The target is a STAS domain-containing protein from Alphaproteobacteria.

Target sequence: MIMPKVQIHVDKEHTVHIDIAGPLNHTTWAAIRRECHELDDLRVVRVNLAGVQSIDSAGIGVLLMIRECAEKKNGRVMITGAMKNPNVNQIVKLAHLDKIFTIE

Starting nanobody, numbered sequentially along the chain: EVQLVESGGGLVQTGGSLRLSCTASGSLSSLDWLGWYRQVPGTQYELVAGIFTFGFTIYEDSVKGRFTISRDNAKNTLYLQMNSLKPEDTGMYYCAGLILRTVLASWGQGTQVTVSS

Computed backbone of the complex, before any changes:
Amino acid sequence: MIMPKVQIHVDKEHTVHIDIAGPLNHTTWAAIRRECHELDDLRVVRVNLAGVQSIDSAGIGVLLMIRECAEKKNGRVMITGAMKNPNVNQIVKLAHLDKIFTIE
Amino acid sequence: EVQLVESGGGLVQTGGSLRLSCTASGSLSSLDWLGWYRQVPGTQYELVAGIFTFGFTIYEDSVKGRFTISRDNAKNTLYLQMNSLKPEDTGMYYCAGLILRTVLASWGQGTQVTVSS
Repeated sequence: MIMPKVQIHVDKEHTVHIDIAGPLNHTTWAAIRRECHELDDLRVVRVNLAGVQSIDSAGIGVLLMIRECAEKKNGRVMITGAMKNPNVNQIVKLAHLDKIFTIE
Repeated sequence: EVQLVESGGGLVQTGGSLRLSCTASGSLSSLDWLGWYRQVPGTQYELVAGIFTFGFTIYEDSVKGRFTISRDNAKNTLYLQMNSLKPEDTGMYYCAGLILRTVLASWGQGTQVTVSS
């Protein structure tokens, strides 16, 4: 079983980068939820999906919770790396995730 | 694998209503995403409305407020309630289901909706 790997860092421009690798599922939220509550500045959040190997419906829910978290603090979320990852890009196209998320 | 069959299409006047049904041969709950798509001949499919298993819905802008997607897991059926129909809603309507983890899609054969002036 491949476990999700989440790396979170804040750059000098105060952008929060959330890099997700492996499966994006219900276990992914725990690490992200803590940072959501503890970070003072979520004005710009970039969620990089280039390393994601699979997504399930709970994983989509995680992305929605990240968006909600940032929006509660007057921030915005941008999904990155999705177009370069064939499995993620196929889901974006079929489920029209661009209607719910800003996707670069 | 899961077979999807649409019904409920037909000819209706502008301003009328139709309800489309999509019945699955297997369990609808095994599909993470269910959607209604439509196609005008010679064009690509466009999403009309979709629903995730956790209940989140998406609507095409042109149908918001007029169309409602819903599902009944006990009847293994996905619905599209279409109210205030317009001629531009004319097209072949398909239901589709997606298993996200494997990116496996199942498509129905379609049901025609024709809205006359």

All structures and binding outcomes here are computed, not measured.

Is changing the binder's tryptophan 33 to arginine and isoleucine 58 to arginine a predicted upgrade on the starting design, our first reference? Trp33 in CDR1 rests on the target's Ala95, and Ile58 in CDR2 on its Lys99 and Ile100. No, it is a large downgrade, with no reliable pose. Two positive charges probably suit this largely nonpolar surface poorly.

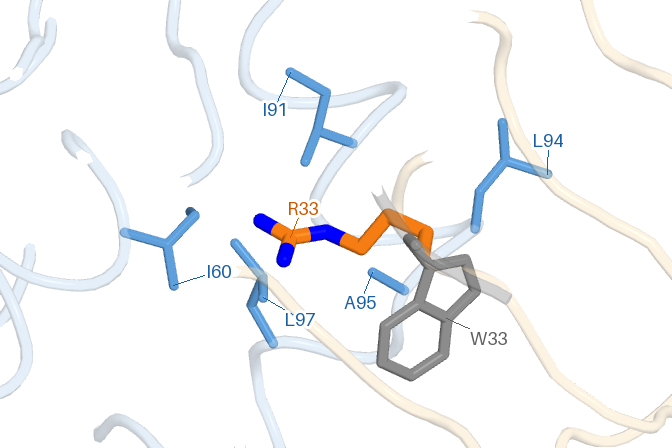
Tryptophan 33 to arginine, overlaid on the reference pose near the target's Leu94 and Ala95, with the old side chain gray, the new one orange and target residues blue. These views use one predicted model apiece and draw its polar contacts as dashes; the text follows the consensus of the predictions, so the two can differ.

Is phenylalanine 56 to serine with isoleucine 58 to asparagine predicted to be better, worse or a tie? In CDR2, Phe56 covers the target's Leu64 and shares its Ile100 with Ile58. Much worse. The binder cannot be placed with confidence, perhaps because small polar groups leave those hydrophobic residues uncovered.

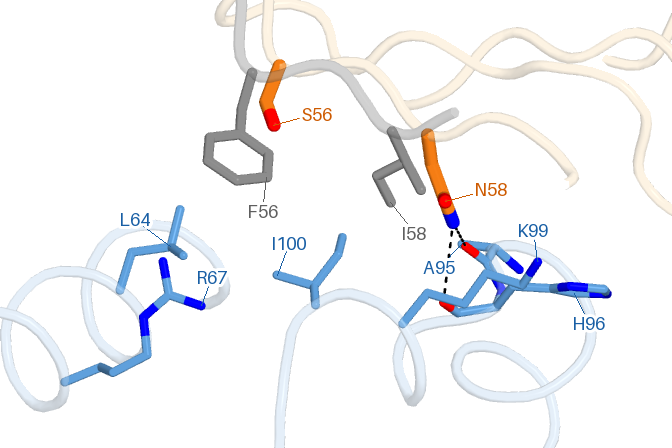
Phenylalanine 56 to serine and isoleucine 58 to asparagine, near the target's Leu64, Lys99 and Ile100.

What happens to predicted binding with isoleucine 58 to tryptophan and leucine 100 to tryptophan? Ile58 meets the target's Lys99 and Ile100, while Leu100 in CDR3 touches its Asp56, Ser57 and Ile91. Binding gets far weaker, and the pose is uncertain. Either large ring may crowd its site.

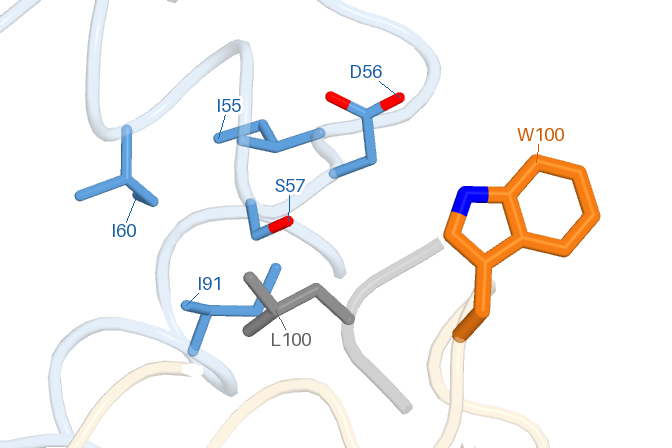
Leucine 100 to tryptophan, overlaid on the reference pose beside the target's Asp56, Ser57 and Ile91.

Would aspartate 32 to asparagine with tryptophan 33 to methionine strengthen the modelled grip? These CDR1 neighbors touch the target's Ser57 and Ala95, respectively. No, they weaken it greatly, leaving no dependable pose. The lost charge, the lost ring or both could be responsible.

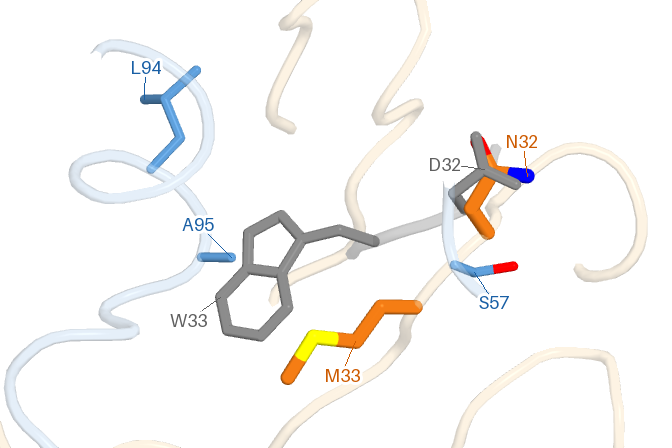
Aspartate 32 to asparagine and tryptophan 33 to methionine, with the target's Ser57, Leu94 and Ala95.

Relative to the reference, would phenylalanine 52 to methionine be expected to raise or lower binding? Phe52 in CDR2 bridges the target's Ile60 and Ile100. Lower it, most likely. Met52 reaches only Ile60, and the binder's Phe54 trades that residue for the target's Gly61. A flexible chain seems to fill the gap less well than a flat ring.

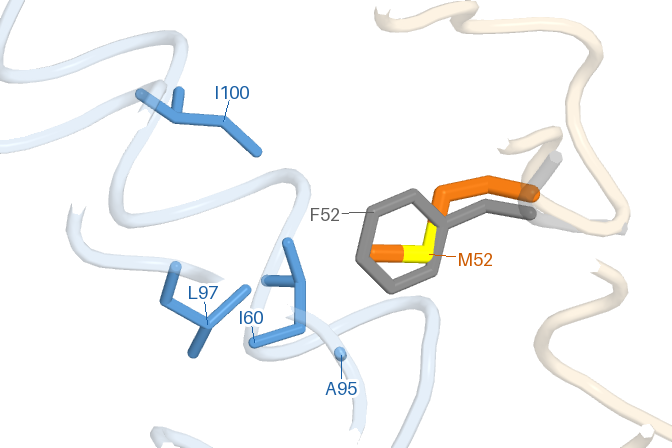
Phenylalanine 52 to methionine, with the target's Ile60 and Ile100.

Is phenylalanine 54 to glutamate a predicted upgrade? Phe54 in CDR2 lies along a target helix, against Ser57, Ile60 and Leu64. No, it is a steep downgrade. Glu54 hydrogen-bonds to Ser57 but leaves the other two, and one polar bond apparently cannot repay that hydrophobic packing.

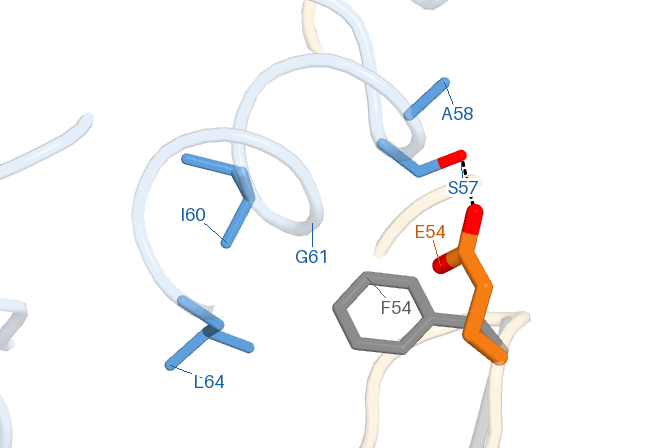
Phenylalanine 54 to glutamate, facing the target's Ser57, Ile60 and Leu64.

Better, worse or a tie: what is predicted for phenylalanine 52 to tryptophan with isoleucine 58 to phenylalanine? Both original residues touch the target's Ile100, with Phe52 also on Ile60 and Ile58 on Lys99. Far worse. Trp52 meets the target's Ile60, Ala95 and Leu97, and Phe58 keeps Lys99. Neither holds Ile100, which suggests that fit matters more than bulk.

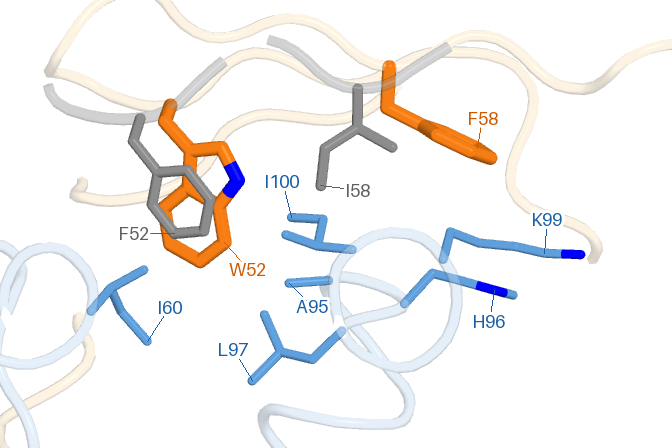
Phenylalanine 52 to tryptophan and isoleucine 58 to phenylalanine, around the target's Ile60, Leu97, Lys99 and Ile100.

What happens to predicted binding if we pair phenylalanine 54 to glutamate with isoleucine 58 to leucine? Phe54 covers the target's Ser57, Ile60 and Leu64, and Ile58 its Lys99 and Ile100. It falls sharply, and no convincing pose emerges. Glu54 is very costly alone, so this says little about leucine.

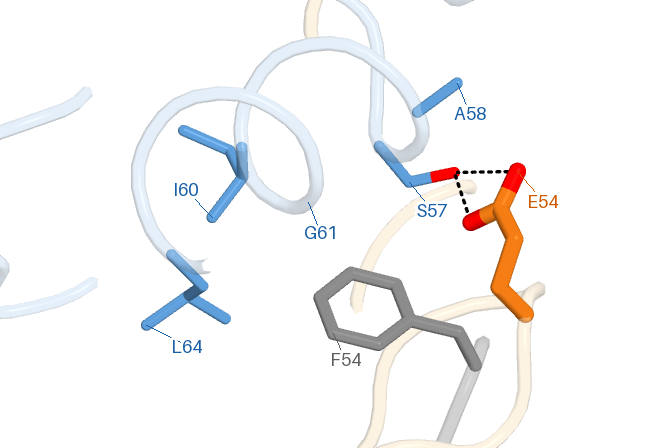
Phenylalanine 54 to glutamate in the paired variant, near the target's Ser57, Ile60 and Leu64.

Would tryptophan 33 to isoleucine strengthen the modelled grip? Trp33 leans on the target's Ala95. No, the grip weakens greatly. Ile33 still touches Ala95, and the binder's Tyr37 and Phe54 gain contacts with the target's His96 and Gly61, but Ile58 loses the target's Lys99. The broad ring may help seat its neighbors.

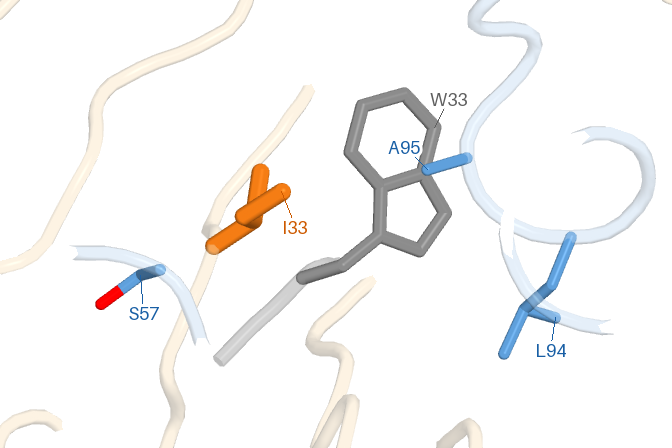
Tryptophan 33 to isoleucine, beside the target's Leu94 and Ala95.

Would arginine 101 to lysine be expected to raise or lower binding? Arg101 in CDR3 makes a backbone-to-backbone hydrogen bond with the target's Ile55. Neither; binding likely stays about level, and the reference stands. Lys101 keeps both the charge and the bond, which needs no side-chain atoms.

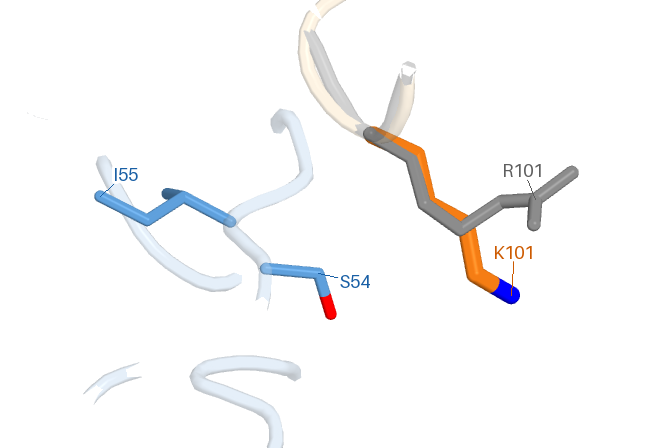
Arginine 101 to lysine, next to the target's Ser54 and Ile55.

Is phenylalanine 52 to arginine a predicted upgrade? The ring sits against the target's Ile60 and Ile100. No, it is a severe downgrade, without a trustworthy pose. Burying a charge between two isoleucines is probably expensive.

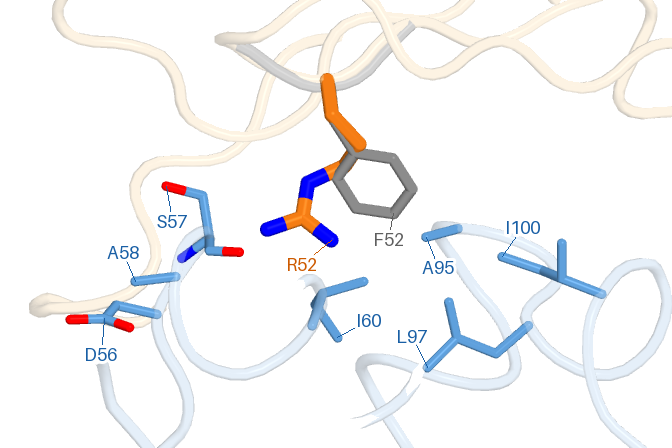
Phenylalanine 52 to arginine, overlaid on the reference pose near the target's Ile60 and Ile100.

Is phenylalanine 54 to proline predicted to be better, worse or a tie? Phe54 spans the target's Ser57, Ile60 and Leu64. Much worse, and the binder's placement is unresolved. Proline likely lacks the ring's reach and may also distort CDR2.

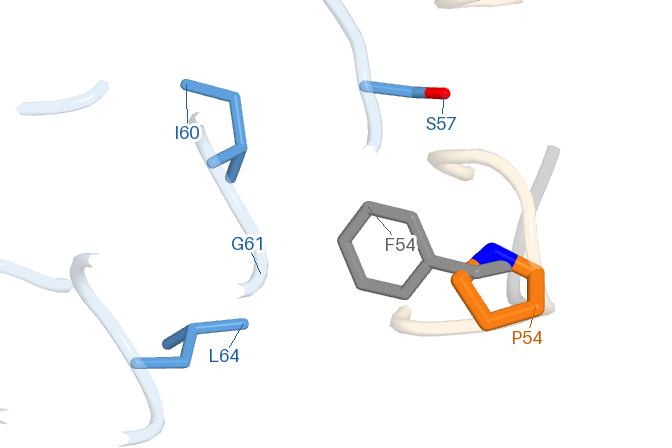
Phenylalanine 54 to proline, opposite the target's Ser57, Ile60 and Leu64.

What happens to predicted binding with phenylalanine 56 to tyrosine and valine 103 to alanine? Phe56 touches the target's Leu64 and Ile100, and Val103 in CDR3 its Gln90 and Ile91. It improves, and this pair becomes the reference. Tyr56 keeps the ring's contacts and adds a hydrogen bond to the target's Arg67. Ala103 touches the target's Asn87 and Ile91 and hydrogen-bonds through its backbone to Gln90, while the binder's Leu98 also reaches Ile91. The hydroxyl may help, or alanine may let CDR3 settle closer; their shares cannot be separated.

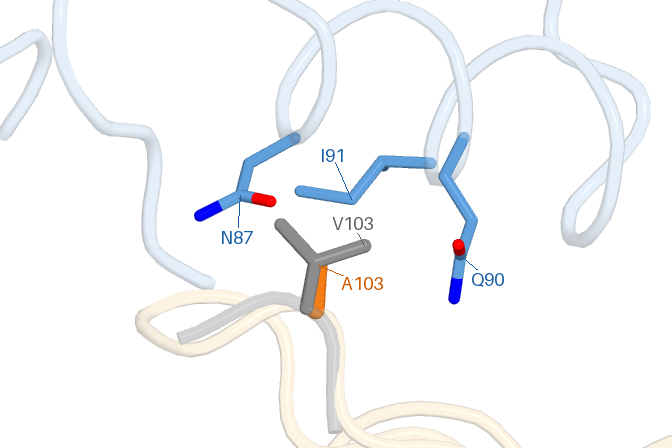
Valine 103 to alanine, among the target's Asn87, Gln90 and Ile91.

Would phenylalanine 52 to methionine strengthen the modelled grip of this new reference? Phe52 still bridges the target's Ile60 and Ile100. No, it weakens it greatly. Met52 again misses Ile100, the binder's Phe54 leaves Ile60, and its Asp32 loses a hydrogen bond that the reference makes to the target's Ser57. The ring appears to support the surrounding contacts.

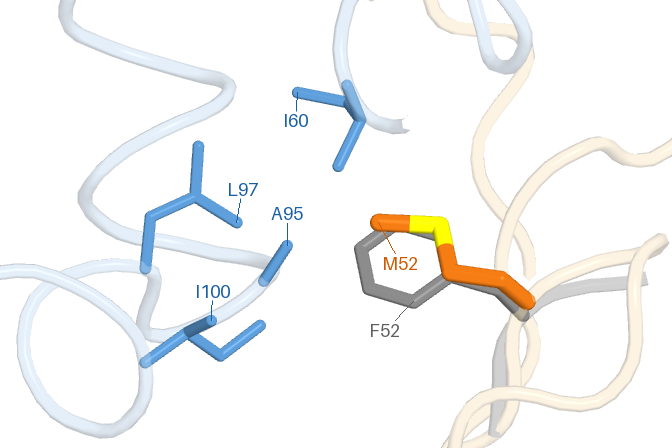
Phenylalanine 52 to methionine in the updated reference, with the target's Ile60 and Ile100.

Would aspartate 32 to glutamine with leucine 98 to tryptophan be expected to raise or lower binding? Asp32 bonds to the target's Ser57, and Leu98 in CDR3 nestles against its Ile91 and Leu94. Lower it, most likely by a lot. Gln32 merely touches Ser57, and Trp98 keeps only Leu94. The binder shifts, breaking its Tyr37 hydrogen bond to Leu94's backbone and pulling Phe52 and Leu100 off the target's Ile100 and Asp56, respectively. Tryptophan's bulk is one possible cause.

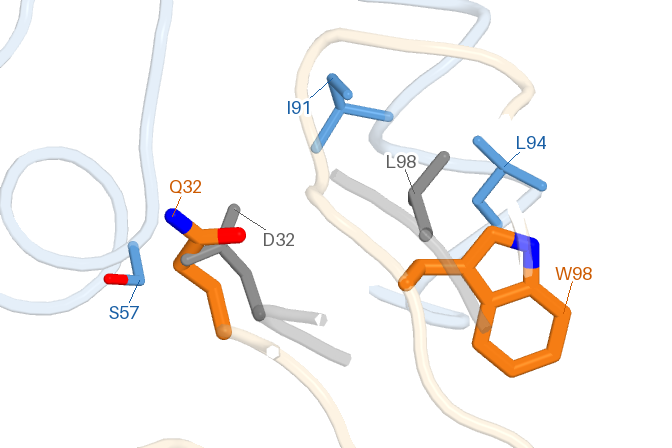
Aspartate 32 to glutamine and leucine 98 to tryptophan, with the target's Ser57, Ile91 and Leu94.

Is aspartate 32 to proline with leucine 98 to glutamate a predicted upgrade? Asp32 bonds to the target's Ser57, while Leu98 covers its Ile91 and Leu94. No, it is a major downgrade with no credible pose. Proline cannot supply that side-chain bond, and glutamate probably suits the nonpolar patch badly.

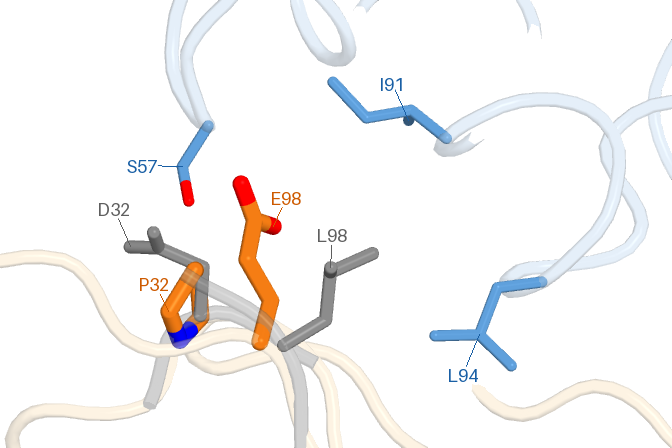
Aspartate 32 to proline and leucine 98 to glutamate, overlaid on the reference pose near the target's Ser57, Ile91 and Leu94.

Better, worse or a tie: what is predicted for threonine 53 to aspartate? Thr53 in CDR2 only grazes the target's Ser57. Better, and the change joins the reference. Asp53 hydrogen-bonds to Ser57. Unlike glutamate at 54, it makes this bond without sacrificing a ring, which likely explains the gain.

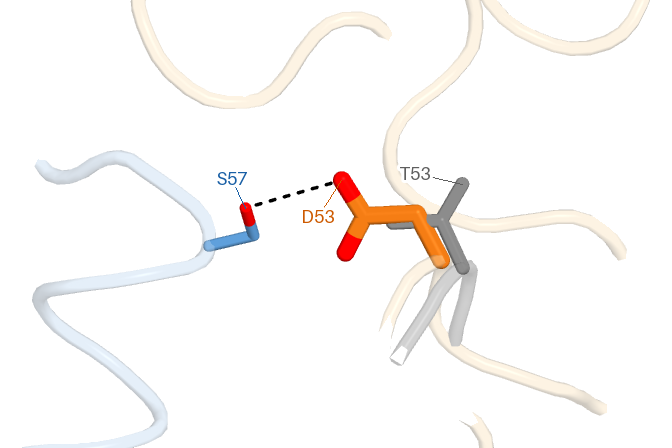
Threonine 53 to aspartate, beside the target's Ser57.

What happens to predicted binding with tyrosine 56 to asparagine and leucine 98 to aspartate? Tyr56 touches the target's Leu64 and Ile100 and bonds to Arg67; Leu98 covers its Ile91 and Leu94. Binding gets far weaker, with no settled pose. Short polar side chains probably leave both hydrophobic patches poorly matched.

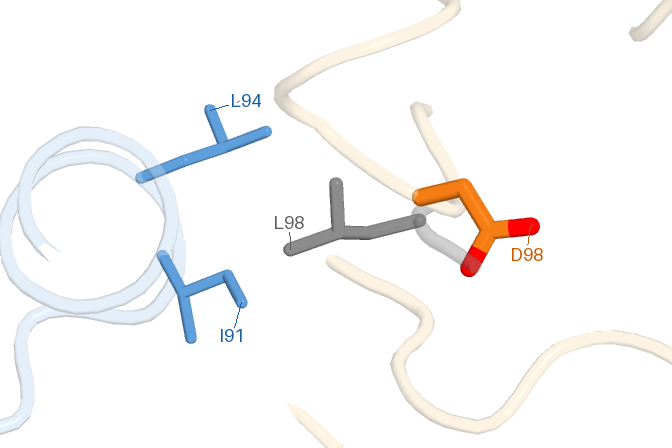
Leucine 98 to aspartate, overlaid on the reference pose near the target's Ile91 and Leu94.

The best design overall carries threonine 53 to aspartate, phenylalanine 56 to tyrosine and valine 103 to alanine. It is predicted to bind far better than the start, and its interface is modelled with confidence.

Final sequence: EVQLVESGGGLVQTGGSLRLSCTASGSLSSLDWLGWYRQVPGTQYELVAGIFDFGYTIYEDSVKGRFTISRDNAKNTLYLQMNSLKPEDTGMYYCAGLILRTALASWGQGTQVTVSS

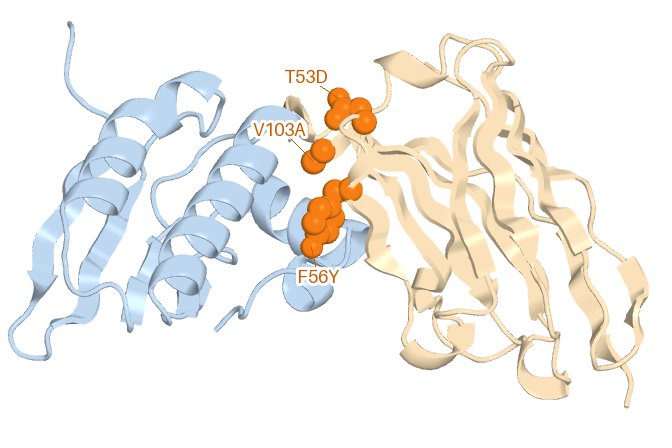
The final complex, with the target pale blue, the binder pale orange and the side chains that differ from the start as orange spheres.

For this target, the predictions favor close-fitting hydrophobic cover: binder phenylalanines at 52 and 54 and a ring at 56 over the target's Ile60, Leu64 and Ile100, with tryptophan at 33 on its Ala95. Keeping the binder's Ile58, Leu98 and Leu100 also looks prudent, though none is changed alone in these rounds. In the framework, the untested Tyr37 and Leu47 meet the target's Leu94 backbone and His96.

Polar contacts are favored where they preserve that cover: aspartate at 53 for the target's Ser57, and tyrosine at 56 for its Arg67, paired with a small alanine at 103. Position 101 binds through its backbone and accepts arginine or lysine. The predictions argue against putting charged or small polar groups on the hydrophobic patches, giving up the aromatic rings, or crowding snug sites with larger side chains.